Recognition of an Acinetobacter AbiTii domain protein by a nanobody

The surface covered by this nanobody, on an AbiTii domain-containing protein from Acinetobacter, consisted of strands bearing polar and aromatic side chains, together with a hydrophobic patch where strand and helix residues met. All structures and binding effects described here were computed, not observed.

Target sequence: MSLLQEIQNDVTNSNVSVSNLLRKCKILAYKLGNEDFKTWVEYELNGYPKDKKFLPNYRILKNVYSKGHFSGSFGSGLQNADVPTFNLPKELQENLTTANFFSPIATLENLTTTTASTLSQEWGATVLALHGNNMYEGYVCMQAWKVIPTSFVIGIVDTIKTKILNFVLEIEMIDKNAGDVAINSNPIPQDKINQIFNINITGNVQNLASGNNQSTIDQKVFSDDISQTL

Starting nanobody: QVQLQESGGGLVQAGGSLRLSCAASGRTSGIYQMGWFRQAPGTEREFVAAIYRSDGSTYYADSVKGRFTISIDKAKNTVYLQMNSLKPEDTAVYYCAARAYLSEDFSTRYWGQGTQVTVSS

This is the structural model for those sequences.
């Protein structure tokens, strides 16, 4: 069975982890000799750099709300209360209403096995130290967390599977044996692979990735456009 | 992955006392917070008390401050709720809850099965 067929079978097999699927994609990326595909597979397997500009849009959740614990004088408190963000600086408001998923795909896939409908992502201690006073008059925010639907994480996993399937099907239509060659044989012209990668993996139609897209796939403009359509 | 088992519920006269226990088992190493919620018929589940494992910081709903005390035995992964000066409005099913890290960046909340507390007038 060809590598391309193995990947297709694994995408549709619920017993195959996305990590194992991506390891086969790593082999394919080396056989194709494509640097963008290698980099994407590496980031998905090992996690993304902790900088939003490296994240694909399917790993970014917008319009997130937060809950928190607040402490007041003489042991008073608010527990599991909404955390208001509207009085914070506008750049900080955007960061606090967005959840970014940097973790390796194996970590995210493991999160999908929970029976809980939501997950929590804690706010950073520095943000609370600087901005946690008087969100409610006379209270200090001691802890805050973003409330994340588990369905969003399931969506990340499903999106990666679909992107891999679409990519592999397009490669197979050009060369059925592209996965069964020596490493770095370059069985398909790189500009063609870049086009297929940009369309099927990044979904970044604003930037023509063919031949020049070393760092442009994760442009901030792409993120802003997605926000408008939601 | 984390199982929570409550005990200590029952029937008590108004003004009496009751102590609830909740033992955590399974993958308990990630637990950073434990606490209690309650739900009376026809109402939403409401927060009662919480305690942080690391520093022992405690938090209480206004309706129970001064009457209830939460504590934790870290070695047993067991949280306790001492309920004093009980009132009929404290009648509810009491649920243990725990927050545990699943990864560096994400956590989840686990729930117990609940234990009934009934306060007769």

Residues are numbered sequentially along each chain, not by an antibody convention. In the starting binder's CDR3, Phe106 lay against target Phe101, Leu111, Gln121 and Ile148, Leu102 also met target Leu111, and Ser107 paired backbone to backbone with target Ser120. Binder Tyr32 and Tyr52 hydrogen-bonded to target Glu122 and Gln143, respectively. Each candidate was made from, and compared with, the best design up to that point, called the working design.

1. The Ser103→Pro variant of the binder was predicted to lose much of its affinity. This CDR3 serine had only grazed target Thr107, yet with proline the binder could not be placed reliably. So slight a contact does not explain the loss; proline may have restricted the backbone of a loop carrying important neighbours.

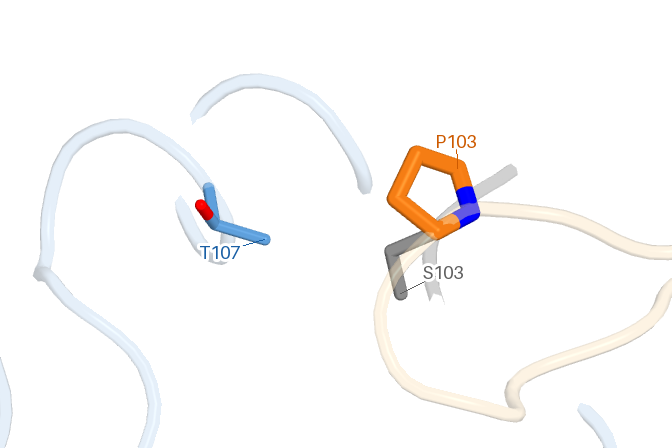
Binder Ser103→Pro beside target Thr107, with the old side chain gray, the new one orange and the target blue. Only one of the repeated predictions is pictured each time, with dashes for its possible hydrogen bonds; the text counts only contacts that most of the models share.

2. After Gln33→Ser/Arg99→Asn/Asp105→Thr, the computed affinity was far lower. Binder Arg99 had hydrogen-bonded to target Ser120 and rested on Trp145, whereas the other two residues had made only glancing contacts. No dependable complex emerged. Asparagine may have been too short to replace arginine, but its effect could not be separated from the others.

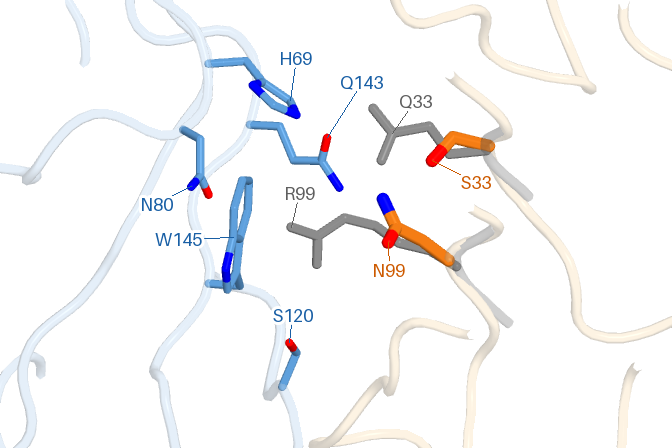
Arg99→Asn and Gln33→Ser, overlaid on the earlier pose, with target His69, Ser120, Gln143 and Trp145.

3. For Gln33→Arg, the predicted verdict was a loss. The CDR1 glutamine had lightly touched target His69 and Gln143, and arginine left the binding geometry uncertain. A longer, positively charged side chain may have been hard to accommodate against these strands.

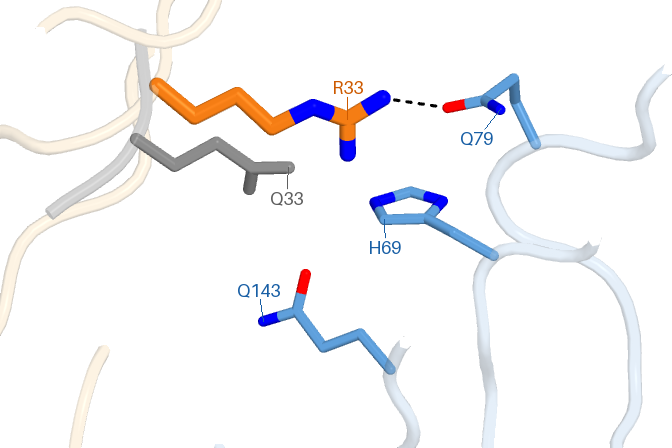
Gln33→Arg with target His69, Gln79 and Gln143.

4. What Arg99→Tyr/Phe106→Ser/Thr108→Asn produced was much weaker modelled binding. The candidate, which had no trustworthy placement, gave up the arginine that bonded to target Ser120, the ring covering the hydrophobic patch, and a threonine lying near target Thr114. Losing the ring was a plausible cause, though not one tested alone here. The starting sequence remained the working design.

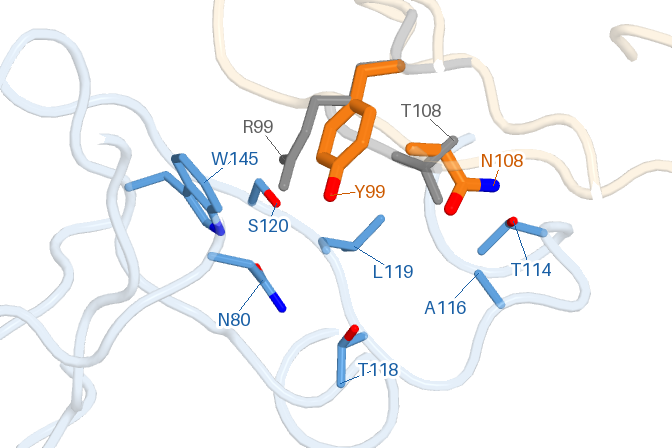
Arg99→Tyr and Thr108→Asn, overlaid on the earlier pose, with target Thr114, Thr118, Ser120 and Trp145.

5. In summary, Tyr52→Trp/Arg99→Lys/Arg109→Tyr was a predicted improvement. In CDR2, Trp52 still lay against target Gln143 but lacked the tyrosine's hydrogen bond. Lys99 exchanged the arginine's contacts with target Ser120 and Trp145 for a salt bridge to Glu122, while Tyr109 only brushed target Ala116, Trp145 and Asp225. Binder Tyr32 and Leu102 also gained packing against target Glu122 and Thr114, respectively. The new charge pair may have helped, but no substitution could be credited individually. All three entered the working design.

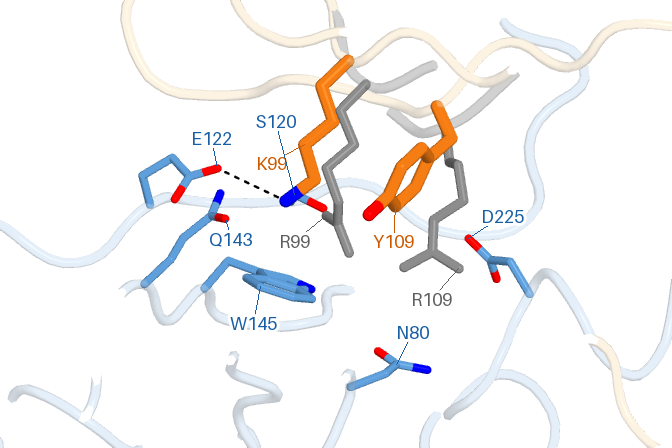
Arg99→Lys and Arg109→Tyr with target Ser120, Glu122, Trp145 and Asp225.

6. The Gln33→Gly variant lost affinity in the calculations. In the working design, binder Gln33 now hydrogen-bonded to target Gln143, whereas glycine made no persistent contact. Removing that bond, and perhaps loosening CDR1, probably accounted for the decline.

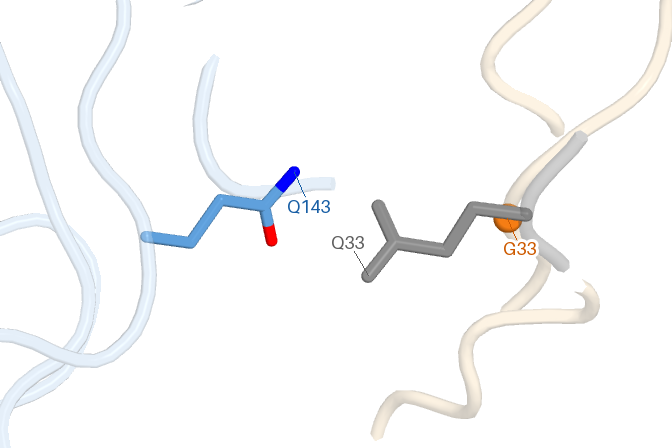
Gln33→Gly with target Gln143.

7. After Asp105→Tyr, the expected affinity was lower. The CDR3 aspartate had merely skirted target Ser120 and Gln121, and tyrosine added a hydrogen bond to target Lys50. The contacts therefore did not explain the result: an extra hydrogen bond need not make a better interface.

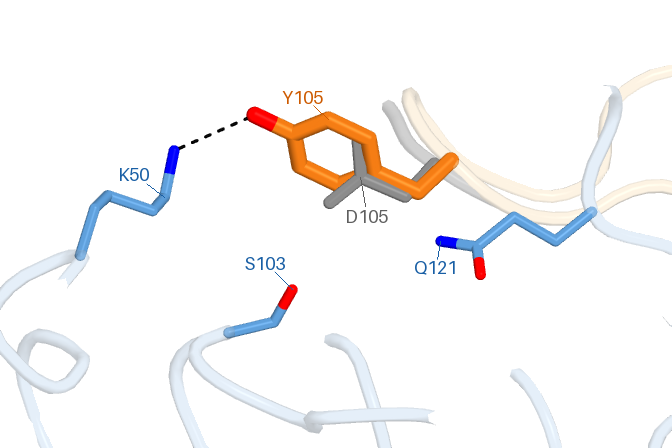
Asp105→Tyr with target Lys50, Ser103 and Gln121.

8. For Tyr59→Leu, the computed verdict was a large gain. The CDR2 tyrosine had lain against target His69 and Gln79 and hydrogen-bonded to the backbone of Phe70. Leucine kept only the His69 contact, and binder Leu102 lost its packing against target Thr114. Elsewhere, however, the end of the target chain joined the interface: binder Gln33 met Leu230, and framework Phe37 met Thr229 and Leu230. The smaller side chain may have helped indirectly, by permitting an arrangement that buried this terminal leucine. Leu59 was carried forward.

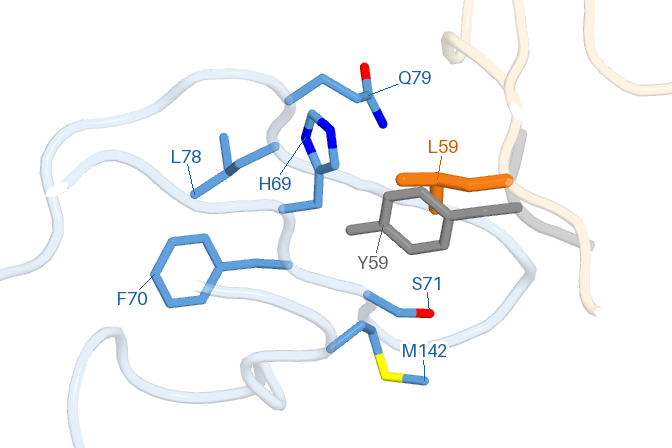
Tyr59→Leu with target His69, Phe70, Gln79 and Met142.

9. What Gln33→Trp/Glu104→Pro/Thr108→Ala produced was far weaker predicted binding. Binder Gln33 had engaged target Gln143 and Leu230, and binder Thr108 had both touched and hydrogen-bonded to target Thr114. Binder Glu104 had no lasting partner. The candidate found no convincing orientation, and added bulk, a constrained loop or the missing hydroxyl could each have contributed.

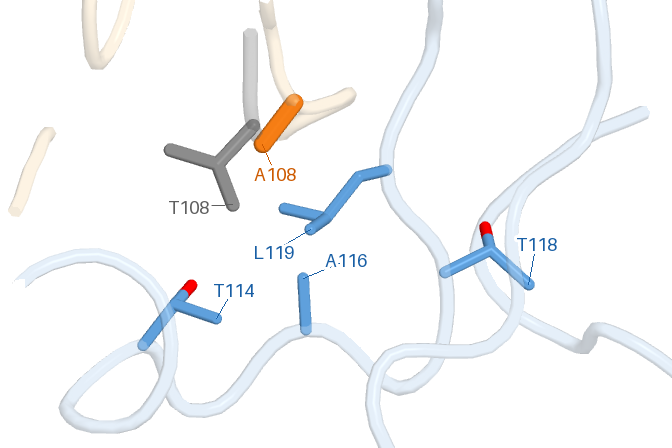
Thr108→Ala with target Thr114, Ala116, Thr118 and Leu119.

10. Asp105→Glu amounted to a large predicted setback. Like aspartate, glutamate only grazed target Lys50, Ser120 and Gln121, and it added a faint contact with target Ser103. Yet binder Gln33 and Phe37 lost their packing against the target's terminus. Local contacts offered no explanation, but one extra methylene may have shifted the wider interface despite preserving the charge.

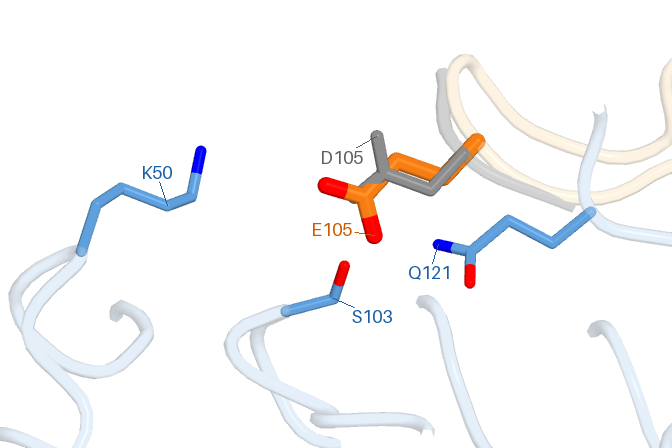
Asp105→Glu with target Lys50, Ser103 and Gln121.

11. The Phe106→Arg variant suffered a steep fall in modelled affinity. The phenyl ring had nestled among target Phe101, Leu111, Gln121 and Ile148, and with arginine no reliable complex was obtained. This mostly nonpolar site probably offered little compensation for stripping water from a charged group.

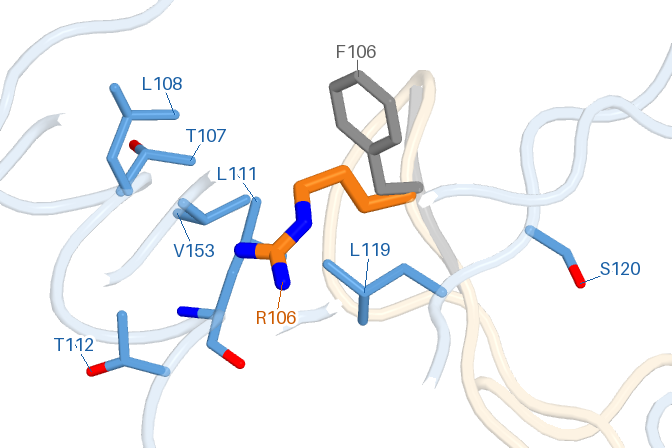
Phe106→Arg, overlaid on the earlier pose, with target Leu108, Leu111, Leu119 and Val153.

12. After Gln33→Tyr/Lys99→His/Asp105→Glu, the predicted affinity was much lower. Binder Lys99 had formed the salt bridge to target Glu122 while also touching Leu230 and bonding to its backbone. Histidine, shorter and mostly neutral, seemed ill suited to that role, and tyrosine replaced the amide that bonded to target Gln143. The new contacts could not be established, however, and Asp105→Glu alone had already caused a large computed loss.

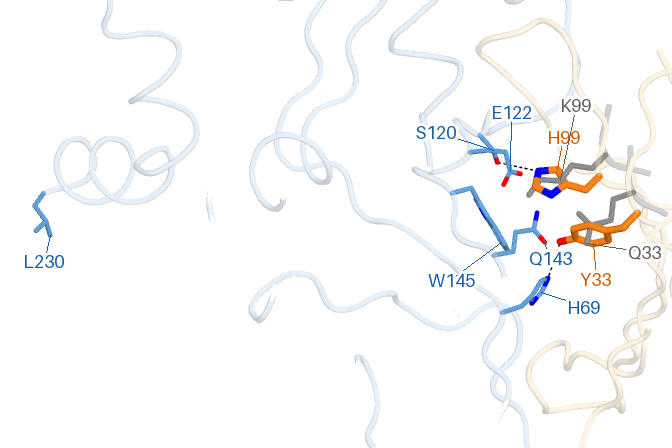
Lys99→His and Gln33→Tyr with target Glu122, Gln143, Trp145 and Leu230.

13. For Ser107→Asp, the modelled verdict was a heavy loss. Binder Ser107 had held the backbone of target Ser120 through main-chain pairing and a further hydrogen bond. With aspartate, the binder's position was unresolved. Such close pairing probably left little room for a larger, charged side chain.

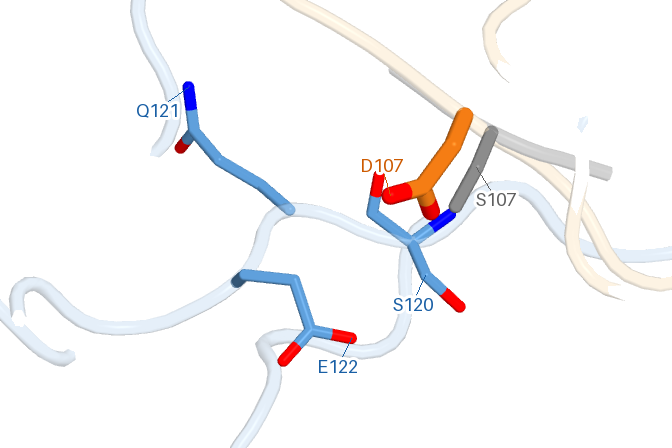
Ser107→Asp with target Ser120, Gln121 and Glu122.

14. What Ala97→Leu produced was tighter predicted binding. At the base of CDR3, alanine had already touched target Leu230. Leucine kept that contact and plausibly enclosed the nonpolar side chain more fully. The backbone of binder Leu102 also gained a hydrogen bond to target Asn110. The substitution was retained.

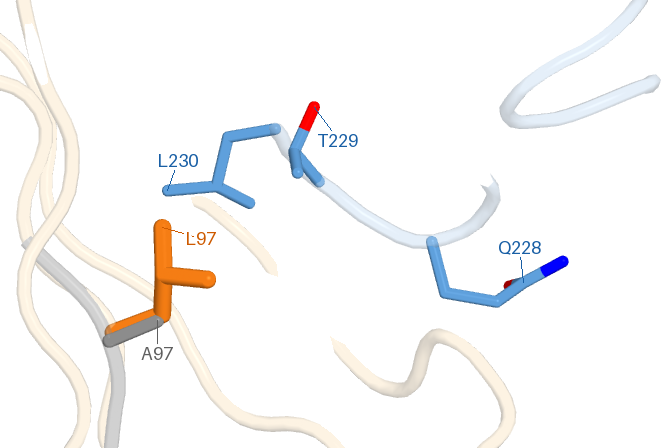
Ala97→Leu with target Gln228, Thr229 and Leu230.

The best design overall was candidate 14, carrying Tyr52→Trp/Tyr59→Leu/Ala97→Leu/Arg99→Lys/Arg109→Tyr. It was predicted to bind far better than the starting nanobody, and its interface was modelled with confidence.

Final nanobody: QVQLQESGGGLVQAGGSLRLSCAASGRTSGIYQMGWFRQAPGTEREFVAAIWRSDGSTLYADSVKGRFTISIDKAKNTVYLQMNSLKPEDTAVYYCLAKAYLSEDFSTYYWGQGTQVTVSS

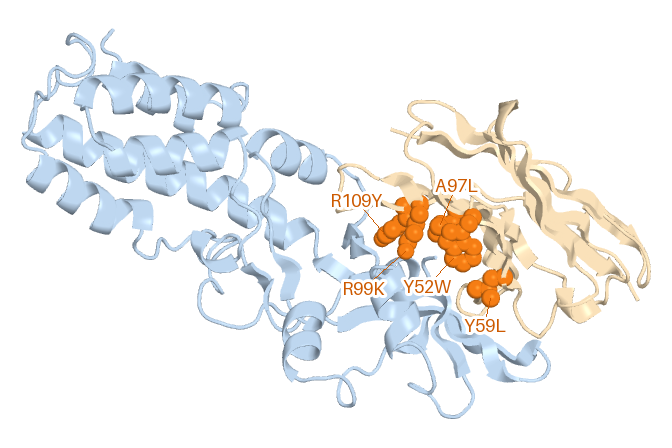
The final complex, with the target pale blue, the binder pale orange and the substituted side chains as orange spheres.

The predictions favored a binder with a hydrophobic ring at 106 for the patch around target Leu111, a small serine at 107 for pairing with target Ser120, and glutamine at 33 for target Gln143. They also favored leucine at 59 against target His69, and nonpolar surface from binder Phe37, Phe47 and Leu97 around target Leu230, although that residue ended the modelled chain and might sit differently in a longer protein. Lysine at 99 complemented target Glu122, but was favored only in company with binder Trp52 and Tyr109. The predictions argued against arginine at 106, aspartate at 107, proline at 103, glycine or arginine at 33, and enlarging Asp105 to glutamate or tyrosine, even though its own contacts were slight.